Mutating a minibinder against a Puccinia graminis Ecp2 protein

The target was the Ecp2 effector protein domain-containing protein of Puccinia graminis f. sp. tritici.

Target sequence: MTKMAVYTFFFLISLSTRSSILATDKICSATFTANKDDCAKARTFIPYTGPADNQVFDSKDVEKGKSGTCRISVSSKGDAANASASKKDIEAAIDDILSCSNSAGIAVIQGKVGTFEIDISQP

Starting binder: DREFDELINRLMRYARRKGSLILESILDRVKDRKVSPGLKEDFKAAIRKRVKDRRIRRMFIEVVDTA

Every structure and effect on binding described here was a computed prediction, presumably reasonable but never measured.

1. Per the model, Glu41→Ile probably enhanced recognition of the target. The glutamate, on the binder's third helix, had made no lasting contact, whereas isoleucine rested against target Thr31. Binder Gly38 and Asp42 also gained hydrogen bonds to that threonine, suggesting a snugger fit along its loop. The mutation was kept.

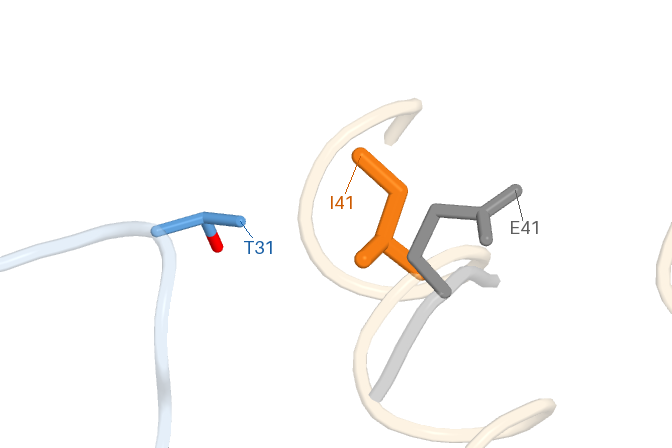
Glu41→Ile beside target Thr31, with the old side chain gray, the new one orange and target residues blue. These views use one predicted model apiece and draw its polar contacts as dashes; the text follows the consensus of the predictions, so the two can differ.

2. Here's what Asp28→Glu did to this binder: it left predicted affinity about unchanged. From the second helix, either acid formed a salt bridge with target Lys77, so the extra length apparently mattered little. Although binder Ile22 picked up a contact with target Val108, the aspartate stayed.

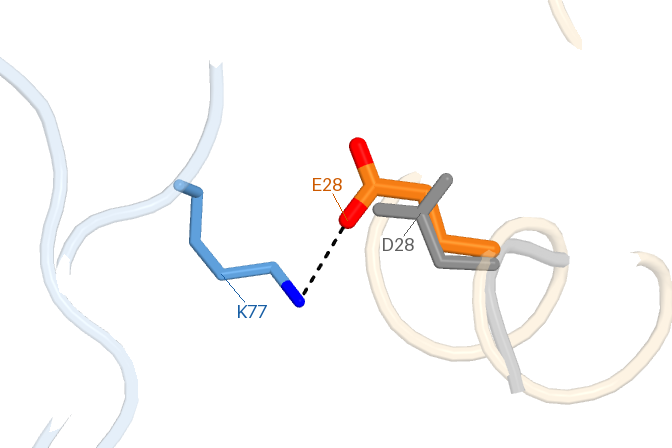
Asp28→Glu with target Lys77.

3. With Val30→Ala + Lys31→Arg in place, the modelled binder engaged the target better than the best design so far. Neither second-helix position touched the target consistently, before or after, though binder Asp28 now leaned against target Lys77. The contacts did little to explain the gain, and neither mutation could be credited alone. Both were carried forward.

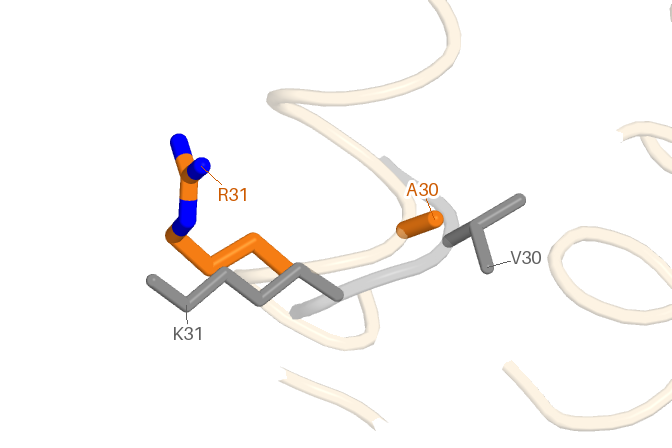
Val30→Ala + Lys31→Arg, with no target residue near enough to draw.

4. The status of Ser25→Tyr was diminished predicted affinity. On the binder's second helix, serine had hydrogen-bonded to target Glu117. The ring lay against target Ile106, Val108 and Glu117, but binder Arg29 lost its salt bridges to Glu117 and Asp119, and binder Gly38 its bond to Thr31. Bulk here probably crowded out useful polar contacts.

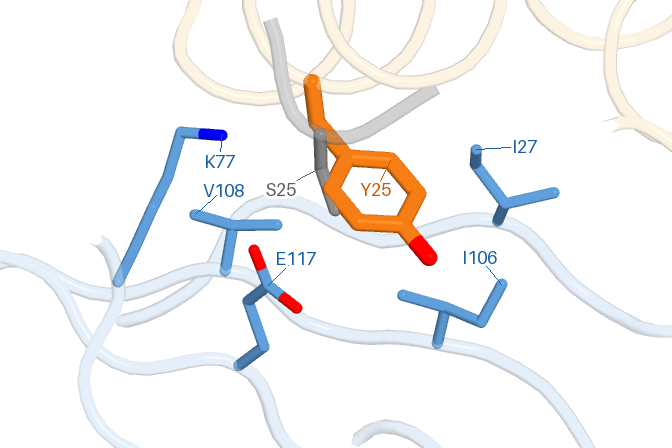
Ser25→Tyr among target Ile27, Lys77, Ile106, Val108 and Glu117.

5. It seemed from the prediction that Ser20→His + Arg50→His bound far less strongly than the best design so far. The binder's loop serine had only grazed target Asp25, but its third-helix arginine had formed a salt bridge there and a hydrogen bond to the target's Lys26 backbone. Neither histidine held a contact, and binder Gly38 released Thr31. Losing the arginine was the likelier cause, though this pair could not establish that.

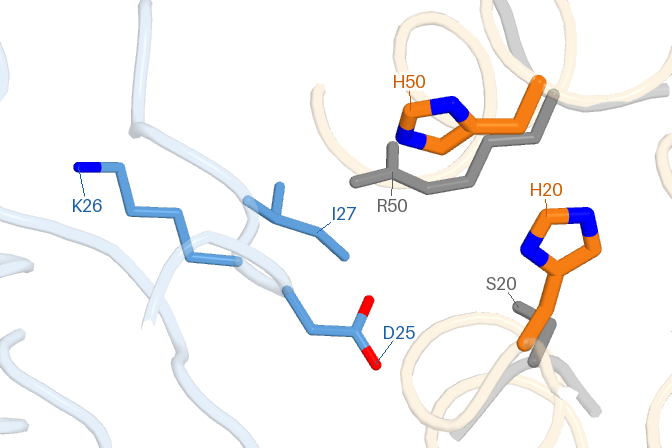
Ser20→His + Arg50→His near target Asp25, Lys26 and Ile27.

6. Per the model, Leu39→Phe + Asp42→Glu probably impaired recognition severely. On the third helix, phenylalanine met target Ile106 as leucine had. The longer acid reached the backbone of target Ala30 and Thr31 but gave up aspartate's hydrogen bonds to the Ser29 and Thr31 side chains, while binder Ile41 left Thr31. Either enlargement might have spoiled the fit.

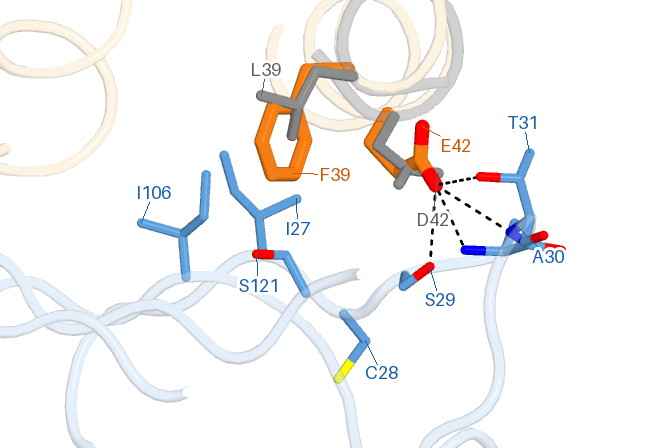
Leu39→Phe + Asp42→Glu with target Ile27 through Thr31, Ile106 and Ser121.

7. Here's what Ala46→Leu did: it lowered predicted affinity. Both side chains sat against target Ile27, but with leucine, binder Arg50 lost its hydrogen bond to the target's Lys26 backbone. The larger residue may have propped the third helix away from that strand.

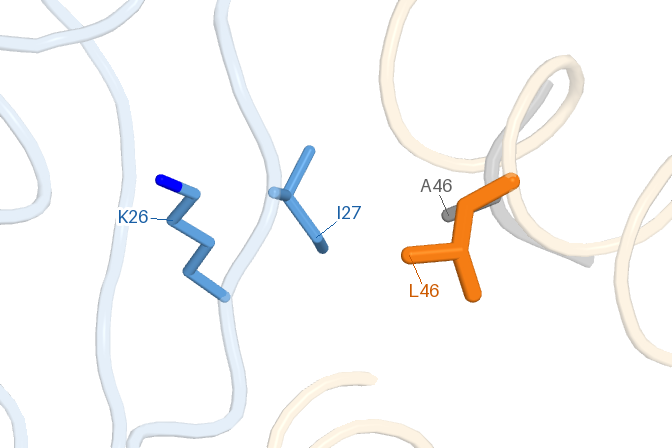
Ala46→Leu next to target Lys26 and Ile27.

8. With Arg50→Tyr in place, the target was predicted to be engaged less well than by the best design so far. Tyrosine merely brushed target Thr24, replacing neither the salt bridge to target Asp25 nor the bond to the Lys26 backbone. Like histidine, it lacked the long, positively charged arm that this site appeared to suit.

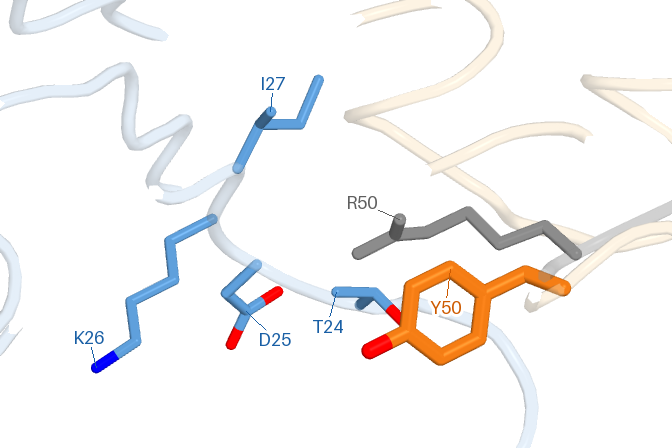
Arg50→Tyr beside target Thr24, Asp25, Lys26 and Ile27.

9. The status of Leu21→Ala + Phe43→Leu was a fall in computed affinity. On the second helix, alanine kept leucine's contact with target Val108 but not Thr115. On the third, the new leucine scarcely reached target Ile27 and Ile106, where the ring had nestled. Binder Asp42 settled against Thr31, while binder Asp28 eased off Lys77. Reduced hydrophobic burial at either mutated site could have been responsible.

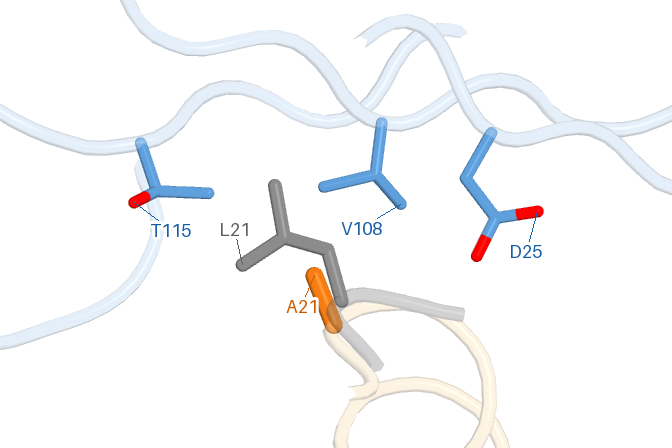
Leu21→Ala with target Asp25, Val108 and Thr115.

10. It seemed that Leu21→Ser bound less strongly, in the model, than the best design so far. Like alanine, serine touched target Val108 but missed Thr115, and binder Asp28 again eased off Lys77. This single mutation suggested that leucine's nonpolar reach mattered in its own right.

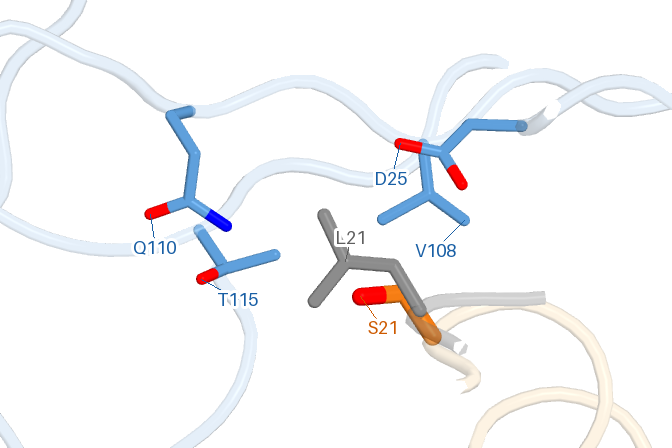
Leu21→Ser near target Asp25, Val108, Gln110 and Thr115.

11. Per the model, Asp28→Pro probably did great harm to recognition. Contact with target Lys77 vanished, as did the hydrogen bond from binder Ser25 to target Glu117. Unlike glutamate, proline removed the negative charge, and since it has no backbone amide hydrogen, it may also have distorted the second helix.

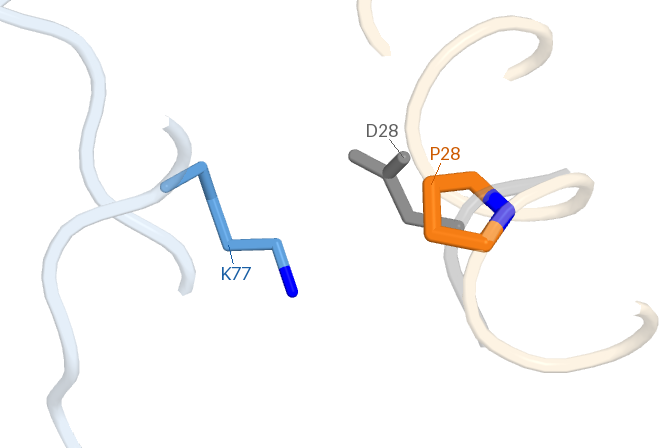
Asp28→Pro with target Lys77.

12. Here's what Ser25→Lys did: it sharply lowered predicted affinity. Lysine traded serine's hydrogen bond to target Glu117 for a salt bridge, yet binder Gly38 and Asp42 lost their bonds to target Thr31. A long, positive side chain near target Lys77 and the binder's own Arg29 may have shifted the whole binder.

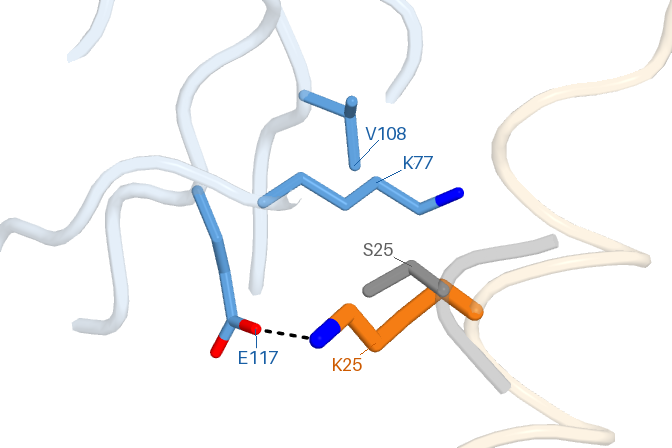
Ser25→Lys among target Lys77, Val108 and Glu117.

13. With Phe43→Asn in place, modelled engagement was far worse than in the best design so far. Asparagine hardly touched target Ile27 and missed Ile106, and binder Asp28 no longer rested on Lys77. A small polar amide was presumably a poor substitute for a ring covering those greasy side chains.

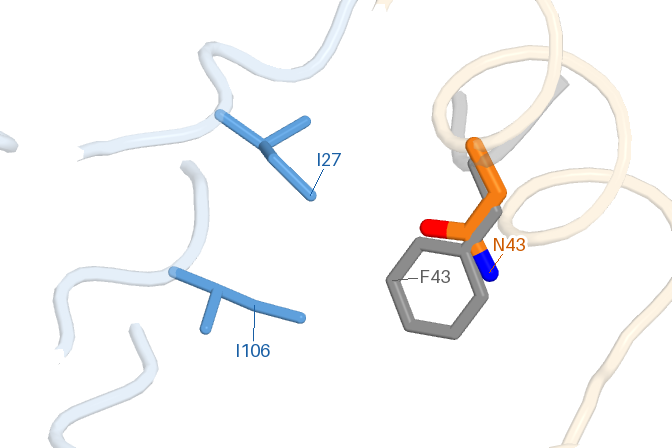
Phe43→Asn facing target Ile27 and Ile106.

14. The status of Ser25→Asp was improved predicted affinity. In place of serine's hydrogen bond to target Glu117, aspartate formed a salt bridge with target Lys77 and fitted against it, Val108 and Glu117, while binder Asp28 stopped leaning on the lysine. The new charge pair apparently outweighed repulsion from nearby Glu117. This became the best design so far.

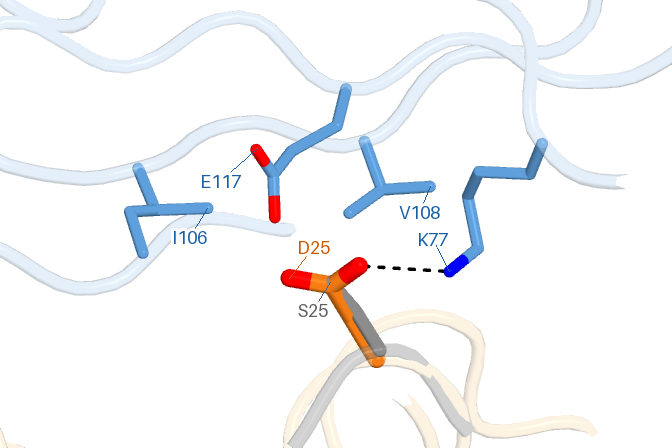
Ser25→Asp among target Lys77, Ile106, Val108 and Glu117.

15. It seemed that Leu39→Val bound less strongly in the prediction. The shorter side chain no longer reached target Ile106, and binder Arg29 came away from that residue too. Leucine's length probably helped close the hydrophobic contact.

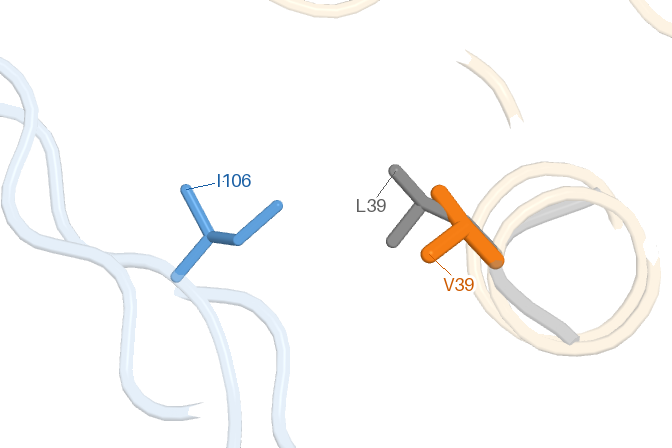
Leu39→Val opposite target Ile106.

16. Per the model, Asp42→Ile probably impaired recognition drastically. Aspartate had hydrogen-bonded to target Ser29, Thr31 and the Ala30 backbone, which an isoleucine side chain cannot do. The variant could not be placed reliably on the target, so its contacts were unknown, but the aspartate looked like an anchor.

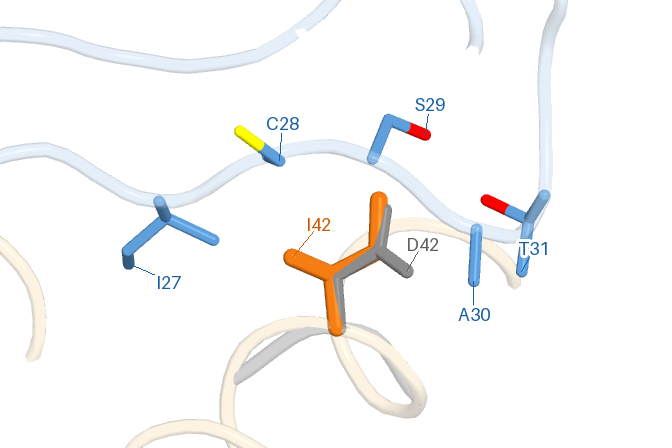
Asp42→Ile, laid onto the earlier design's pose, beside target Ile27 through Thr31.

17. Here's what Asp25→Arg did to the binder: it greatly lowered predicted affinity. Arginine paired with target Glu117 but turned the attraction to target Lys77 into a meeting of like charges. Binder Arg29 left Ile106, and new contacts from binder Ile22 to target Asp25 and binder Asp28 to Lys77 did not compensate. As with lysine, length and positive charge seemed ill suited here.

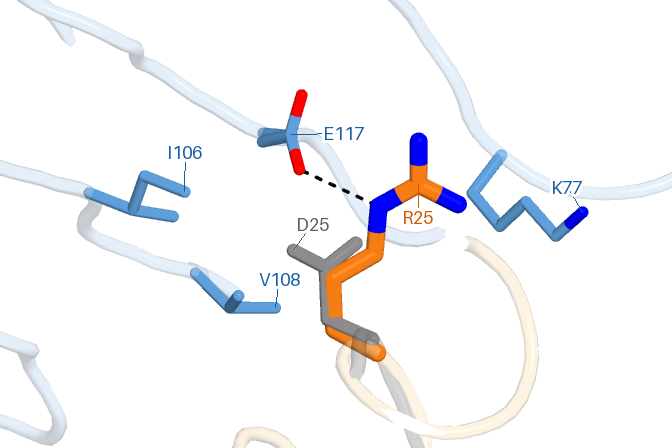
Binder Asp25→Arg among target Lys77, Ile106, Val108 and Glu117.

18. With Arg29→Gln in place, predicted engagement was far worse than in the best design so far. From the second helix, arginine had lain on target Ile106 and formed salt bridges with Glu117 and Asp119. Neutral glutamine managed only a hydrogen bond to Glu117, while binder Gly38 lost Thr31 and binder Leu39 lost Ile106. Both charge and reach probably mattered.

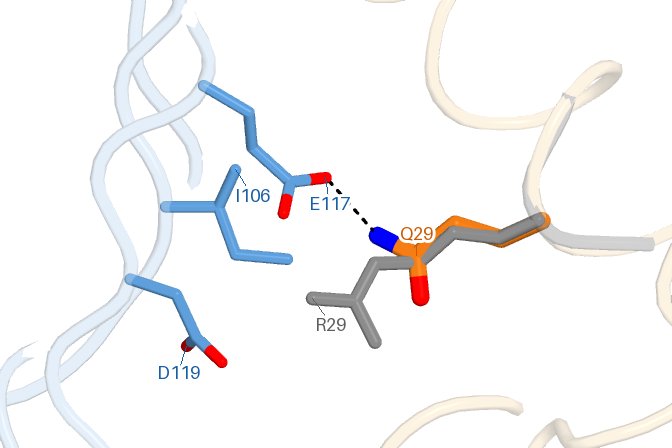
Arg29→Gln with target Ile106, Glu117 and Asp119.

The best design overall came from trial 14 and carried Ser25→Asp + Val30→Ala + Lys31→Arg + Glu41→Ile. It was predicted to bind far better than the starting binder, with a confidently modelled interface.

Final binder: DREFDELINRLMRYARRKGSLILEDILDRARDRKVSPGLKIDFKAAIRKRVKDRRIRRMFIEVVDTA

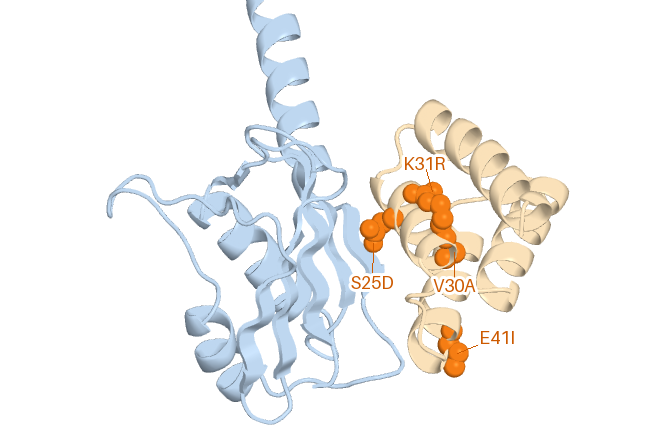
The final complex, with the target pale blue, the binder pale orange and the side chains that differ from the start as orange spheres.

What did this target want? The predictions favored hydrophobic cover for its strands: binder Phe43 on target Ile27 and Ile106, Leu39 on Ile106, Leu21 on Val108, and a small Ala46 against Ile27. Binder Ile22 and Ile26 also lay on Ile27 but were never varied. Around that patch, the predictions favored a short acid at binder position 25 and an acid at 28 for target Lys77, Arg29 for target Glu117 and Asp119, and Arg50 for the target's Lys26 backbone. At the loop from target Ser29 to Thr31, they favored hydrogen bonds from binder Asp42, with nonpolar Ile41 alongside.

They disfavored bulky or positive residues at binder position 25, proline at 28, a larger residue at 46, smaller ones at 21, 39 and 43, and the tested replacements for Arg29, Asp42 and Arg50. A new contact did not reliably help when established ones were lost elsewhere.